# A nanobody against a Chloroflexota virulence factor domain

The starting design was a nanobody (VHH) that sat across a helix, a loop and the neighboring strands of its target, a virulence factor domain-containing protein from Chloroflexota. All structures and outcomes described here came from calculation, and none from experiment.

Target sequence: MTAKYQIIYWRDIPAQVKMKIGRKRSSRPLSARFMAAVDAAAMQAGLTDSDGYMAEWRMGDCQEIPGEPEAFAEALVAQLEADYPGDRLRQMVKQGGWEA

Starting nanobody: QVQLVESGGGLVQAGGSLRLSCVVSGSISRAYIMGWYRQAPGKQRELVAAIFSLGATSYVDSVKGRFTISKDNAKKTVYLQMNSLKPEDTADYFCNLARISPTGEKVWGQGTQVTVSS

In silico complex, binder last:
């Protein structure tokens, strides 16, 4: 039985990793700096009401996971933490949550 | 932009070994997950092994202990070392690159055939 993962973004900023294993679902948030960046980007973009903010959530493609799902999710979180250093997130905030 | 070219497939007797290579051309400046999939005739393509750009690896149970995925960043190449091959490993093997991004771009190679004779 394969498991699947999905990364959840606010605009281009990642926020959490969702896992599907059979009928079970779980999610792992990234460190707090990611949601802080989402909040700051939403303020920068003028999306201060609930509807505007909620409309910008995006679900990445659901993809297969080989092997142990929890170990894979842990590795994926570590990869995301390393790939988004603070200056990358600060630039995204200046751009309202978009990159490039 | 990014292209994947597999090589190293062939005919080998059961118990033998092969090393597949997947050469990446083009720019890969951000995080990715690369994987090897295989497809036997009449079957669905299945994920066999994956490697993160930071080096973490994962395998399906049927190949654990026999297959090893690795990479060489300088050569922009990902390998699948296949040991203790069995006839049921016979398949077309495909390299895949999935970017870790909101669009989730995926790139596939053309495949390389592995045939394991008894």

Residues are numbered sequentially along each chain, not by an antibody scheme. The binder's CDR1 and CDR2 met the target helix between Phe72 and Asp83. The far end of CDR2, with framework residues Leu47 and Val60, lay against the target loop around Pro66. CDR3 reached from the helix to the target strand carrying Tyr9.

Each trial made a few replacements in the best design so far, the baseline, and was compared with it.

## CDR2 and the tip of CDR3

Trial 1 combined L54R in CDR2 with G104S in CDR3. Leu54 had rested on target Gln79 and made a backbone hydrogen bond to it, while Gly104 grazed target Asp61 and Gln63. The pair was predicted to be tolerated, without a clear gain, and the baseline stayed. Arg54 kept the Gln79 contacts, reached target Ala82 and formed a salt bridge with target Asp83; Ser104 made only glancing contact. A salt bridge at the surface may do little more than repay the cost of displacing water.

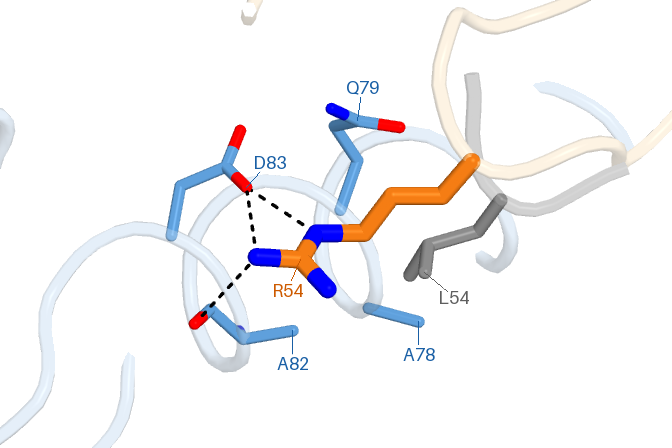
L54R is shown with the old side chain in gray, the new one in orange, and target Ala78, Gln79, Ala82 and Asp83 in blue. Here and below, any dashes link polar atoms that lie close in one sampled model; the description keeps to bonds found in a majority of the models.

Trial 2 paired Y59S in CDR2 with G104I. The backbone of Tyr59 had been hydrogen-bonded to that of target Gly67, and Gly104 lay loosely beside the same loop. The modelled interface deteriorated. The nanobody took a different pose, in which Ser59 had no stable contact and Ile104 brushed target Met54 and Met59. Either replacement could have prompted the shift.

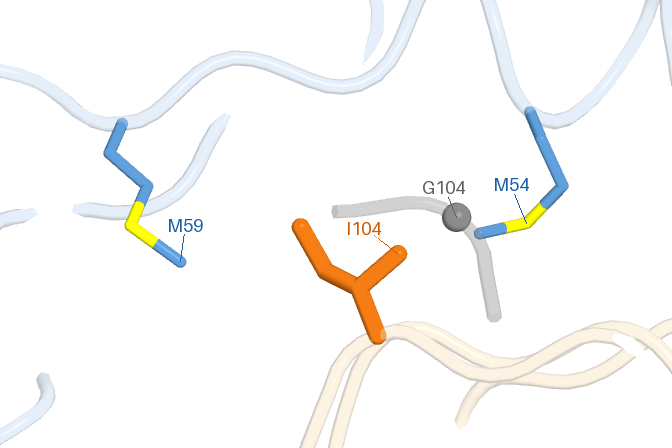
G104I is shown near target Met54 and Met59, with the old binder laid onto the new pose.

Trial 3 changed each CDR, with I33S, L54P and P102Y. Ile33 had touched target Tyr5 and Phe72, Leu54 target Gln79, and Pro102 target Tyr9, Asp12 and Arg58. The calculation strongly disfavored the set, and no reliable pose emerged. Proline at 54 removes a backbone NH, and tyrosine at 102 puts a large side chain in place of a compact ring. Both are plausible causes, as is the lost bulk at 33.

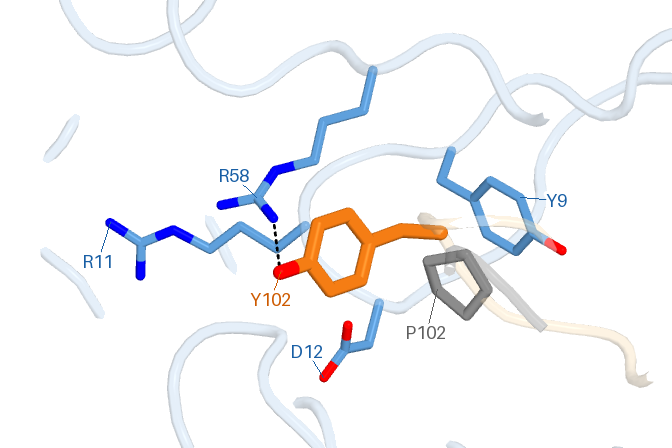
P102Y is shown with target Tyr9, Arg11, Asp12 and Arg58.

Trial 4 made S58A in CDR2 and T103E in CDR3. Ser58 had leaned on target Pro66, and Thr103 scarcely reached target Asp61. The modelled interface was about as good as before, so the baseline was retained. Ala58 touched target Phe72 as well as Pro66, but Glu103 came close to the like-charged target Asp12, and the binder's Ile33 and Ala50 lost their packing. Gains and losses may have cancelled.

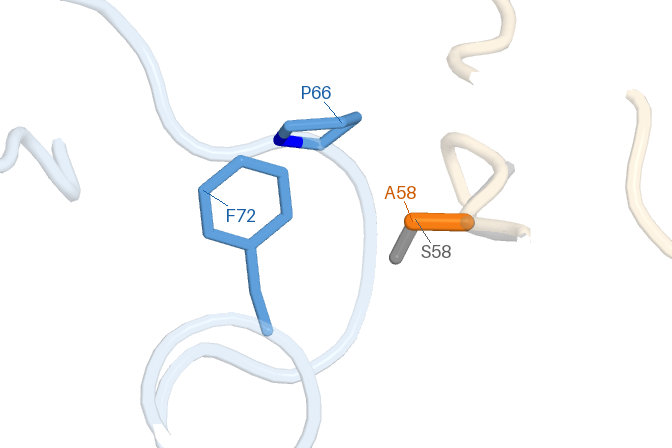
S58A is shown beside target Pro66 and Phe72.

Trial 5 brought together Y59V and, in CDR3, A98L. Tyr59 had supplied the backbone bond to target Gly67, while Ala98 only just reached target Gln63. The modelled interface improved, and this variant became the baseline. Val59 kept the backbone bond, which evidently needed no aromatic ring, and Leu98 packed against Gln63. The binder's Ala31, Ser53 and Lys106 gained hydrogen bonds to target Asp83, Gln79 and Gln63, respectively, although its Ile33 and Ile100 lost packing contacts. The longer leucine may have filled a gap and reseated the binder, but its share cannot be separated from the valine's.

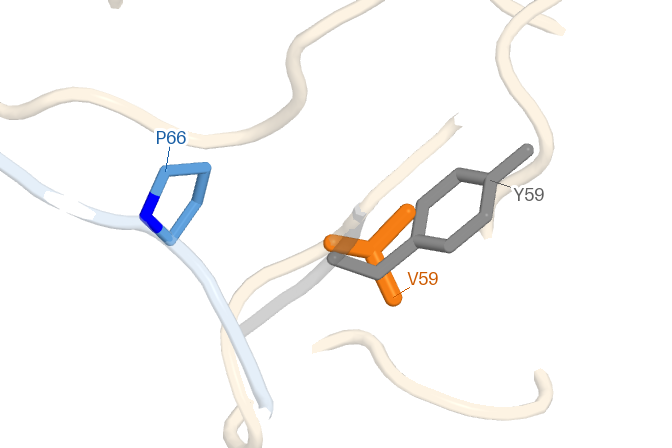
Y59V is shown next to target Pro66.

## CDR1 and CDR2 along the helix

Trial 6 tested R30S with F52Y. Arg30 in CDR1 had formed a salt bridge with target Glu99, close to the like charge of target Arg88. Phe52 in CDR2 had nestled among Phe72, Ala75, Leu76 and Gln79 of the target helix. The pair was predicted to be severely damaging, and the binder could not be placed with confidence. A hydroxyl may be hard to accommodate on this largely nonpolar patch, and serine could not replace the salt bridge.

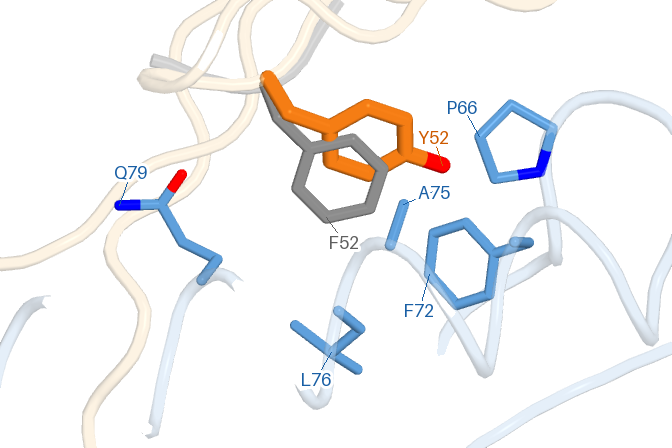
F52Y is shown with target Pro66, Phe72, Ala75, Leu76 and Gln79.

Trial 7 introduced R30N, A31T and L98S. Arg30 had paired with target Glu99, Ala31 had touched target Gln79 and Asp83 with a backbone bond to the latter, and Leu98 had covered target Gln63. This variant was predicted to bind worse. Thr31 packed against Asp83 and hydrogen-bonded to it, but Asn30 merely skimmed target Arg88 and Ser98 hardly met Gln63. The lost salt bridge and leucine packing probably outweighed anything threonine offered.

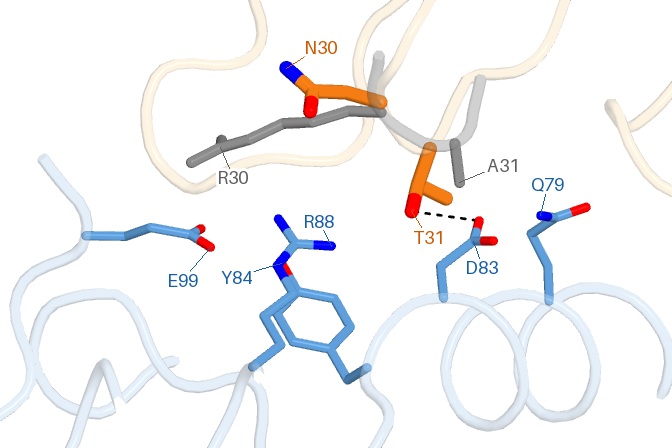
A31T and R30N are shown with target Gln79, Asp83, Tyr84, Arg88 and Glu99.

In trial 8 the replacements were F52S and I100T. Phe52 had occupied its patch on the helix, and Ile100 in CDR3 had touched target Leu80. They were expected to reduce affinity greatly. No dependable pose was found, perhaps because smaller, polar side chains left the helix's hydrophobic face uncovered.

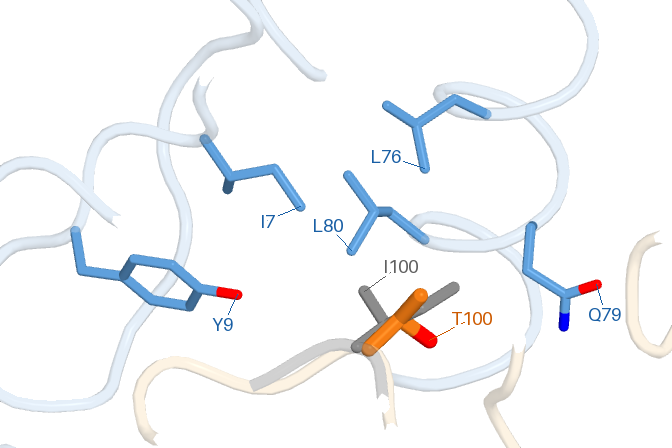
I100T is shown near target Ile7, Tyr9, Leu76, Gln79 and Leu80, with the variant laid onto the earlier design's pose.

Trial 9 combined A31S, F52P and V59F. Ala31 had sat against target Gln79 and Asp83, Phe52 against the helix, and Val59 had bonded to target Gly67. The modelled interface deteriorated sharply. Ser31 hydrogen-bonded to Asp83 and Phe59 kept the backbone bond, but Pro52 touched only target Phe72. The binder's Leu54 also lost its bond to Gln79, though its Tyr32 gained one. Reduced coverage of the helix seemed the likeliest cause.

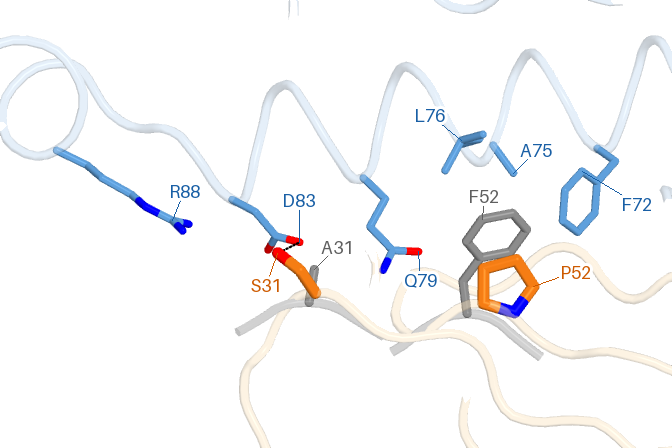
F52P and A31S are shown with target Phe72, Ala75, Leu76, Gln79, Asp83 and Arg88.

## The helix and its flanking strand and loop

Trial 10 made A31L, S58N and P102A. Ala31 had contacted target Gln79 and Asp83, Ser58 target Pro66, and Pro102 target Tyr9, Asp12 and Arg58. The combination was heavily disfavored by the calculation. Without a trustworthy pose, crowding at 31 or 58 and a loosened CDR3 tip remained only possibilities.

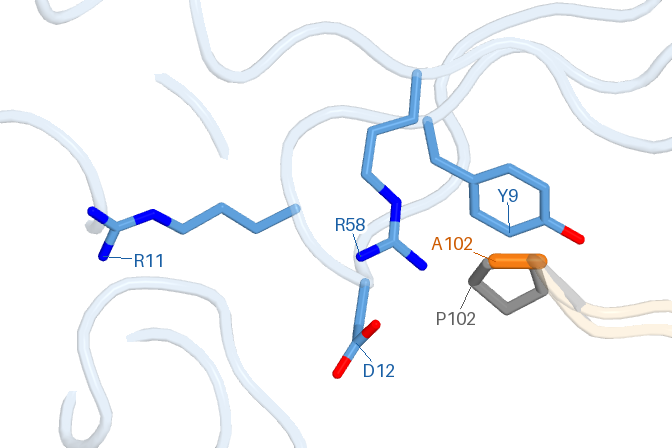
P102A is shown with target Tyr9, Arg11, Asp12 and Arg58.

Trial 11 altered neighbors in CDR2 through F52W and S53L. Phe52 had lain on the helix, with Ser53 hydrogen-bonded to target Gln79 through both backbone and side chain. The variant was predicted to bind far worse, and its placement was uncertain. Tryptophan may have been too large for the site, and leucine lacks serine's hydrogen-bonding hydroxyl.

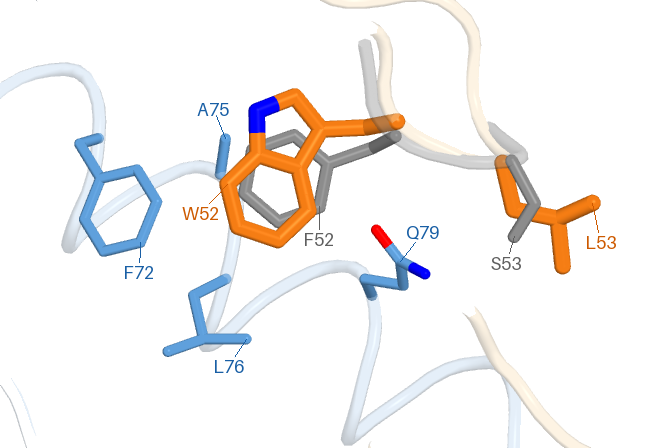
F52W and S53L are shown against target Phe72, Ala75, Leu76 and Gln79.

Trial 12 joined A56W in CDR2 to S101V in CDR3. Ala56 had lightly touched target Ala75, and Ser101 had made a backbone bond to target Tyr9. These replacements were predicted to be highly damaging. No convincing complex was obtained, so contacts could not explain the result. There may have been no room for tryptophan, or the branched valine may have strained CDR3.

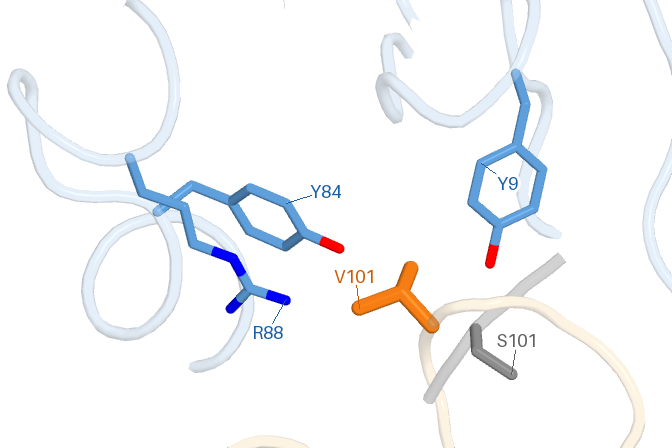
S101V is shown with target Tyr9, Tyr84 and Arg88.

Trial 13 comprised A50E, F52Y and L98R. Ala50 in CDR2 had rested on target Pro66, Phe52 on the helix, and Leu98 on target Gln63. A large reduction in affinity was expected, and the model settled on no clear pose. New charges at packing positions could have been costly to bury. Tyrosine at 52 was again a suspect, though it was never tested alone.

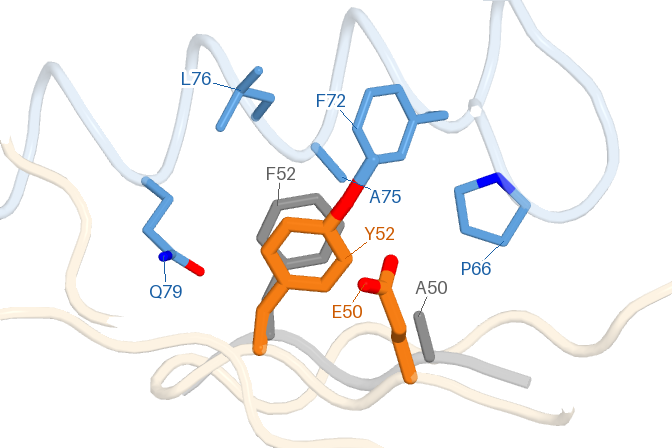
F52Y and A50E are shown with target Pro66, Phe72, Ala75, Leu76 and Gln79.

## CDR3 and the edges of the site

Trial 14 paired S58A with G104S. Ser58 had touched target Pro66, and Gly104 had no consistent partner in this baseline. The calculation favored the pair, and both were carried forward. Ala58 stayed on Pro66, while Ser104 now packed against target Asp61, which may explain the gain. Each replacement had appeared in an earlier trial with no net change, so its value may have depended on its companions or on the baseline.

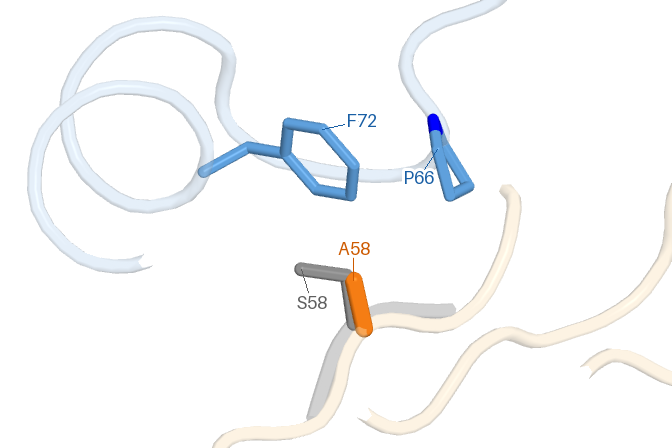
S58A is shown with target Pro66 and Phe72.

Trial 15 tested A31M and S101N. Ala31 had packed against target Gln79 and Asp83, with its backbone bonded to Asp83, and Ser101 had bonded to target Tyr9. The modelled interface deteriorated markedly. Asn101 preserved the backbone bond to Tyr9. Met31 spread over target Asp83, Tyr84 and Arg88 but lacked the bond to Asp83, and the binder's Arg30 lost its salt bridge to target Glu99. The long side chain probably displaced CDR1 from these polar partners.

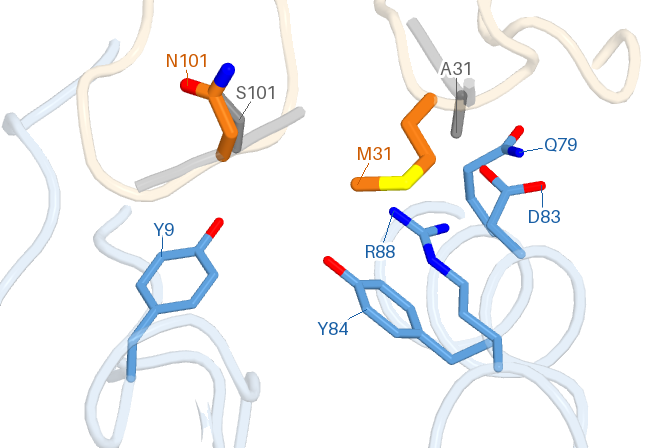
A31M and S101N are shown with target Tyr9, Gln79, Asp83, Tyr84 and Arg88.

Trial 16 combined A31S, S53N and I100L. Ala31 had touched target Gln79 and Asp83, Ser53 had hydrogen-bonded to Gln79, and Ile100 in this baseline only skimmed the surface between the target's strand and helix. The set was predicted to be advantageous and became the baseline. Leu100 packed against target Ile7, Leu76 and Leu80 and made a backbone bond to target Tyr9. Ser31 hydrogen-bonded to Asp83, while Asn53 kept only the backbone bond to Gln79. Elsewhere, the binder's Leu54 reached target Ala82 and its Ser104 bonded to the backbone of target Asp61, though its Pro102 left target Asp12. Leucine branches farther from the backbone than isoleucine and may have fitted the hydrophobic surface better, but its effect was not isolated.

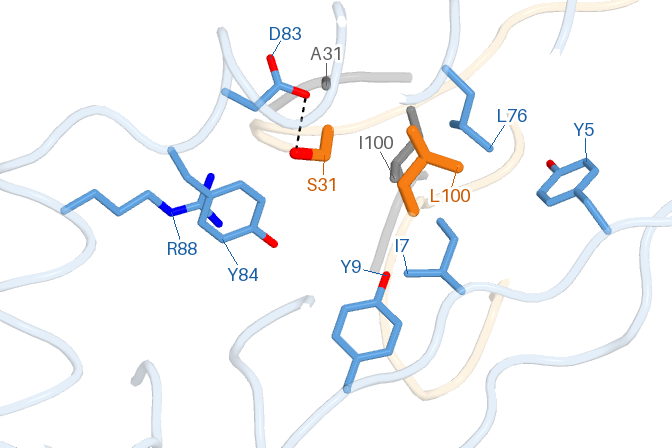
I100L and A31S are shown with target Tyr5, Ile7, Tyr9, Leu76, Asp83, Tyr84 and Arg88.

## The interface as a whole

The best design came from trial 16 and carried A31S, S53N, S58A, Y59V, A98L, I100L and G104S. It was predicted to bind far better than the start, and its interface was modelled with confidence.

Final nanobody: QVQLVESGGGLVQAGGSLRLSCVVSGSISRSYIMGWYRQAPGKQRELVAAIFNLGATAVVDSVKGRFTISKDNAKKTVYLQMNSLKPEDTADYFCNLLRLSPTSEKVWGQGTQVTVSS

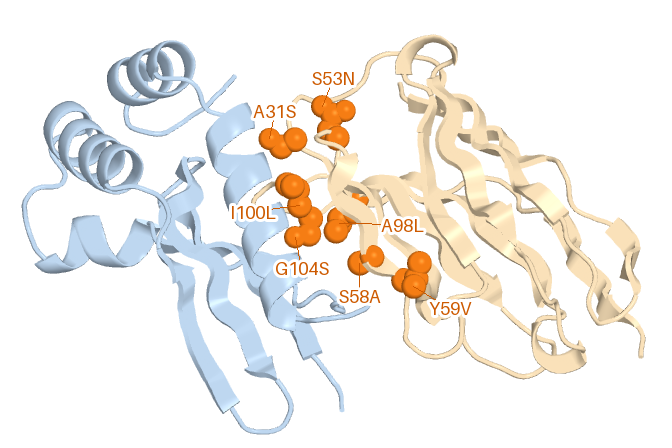
The final complex is shown with the target in pale blue, the binder in pale orange, and side chains that differ from the start as orange spheres.

The predictions favored hydrophobic cover for the target helix, with the binder's Phe52 on target Phe72, Ala75 and Leu76, and its Leu100 bridging to the strand. Backbone hydrogen bonds framed this core, from binder positions 53 and 54 to target Gln79, from 59 to target Gly67, and from 100 and 101 to target Tyr9. Around the edge, the favored binder had arginine at 30 for target Glu99, a small residue at 31 for target Asp83, and proline at 102 against target Tyr9 and Arg58. Along the target loop it had alanine at 58, valine at 59, leucine at 98 and serine at 104.

The calculation strongly disfavored every variant that replaced the binder's Phe52, Ser101 or Pro102, or put a long side chain at 31, and those that removed Arg30 or Leu98 also lost ground. No variant with an added charge was favored. Because replacements always came in groups, these are changes the predictions suggest avoiding, without a separate verdict on any one.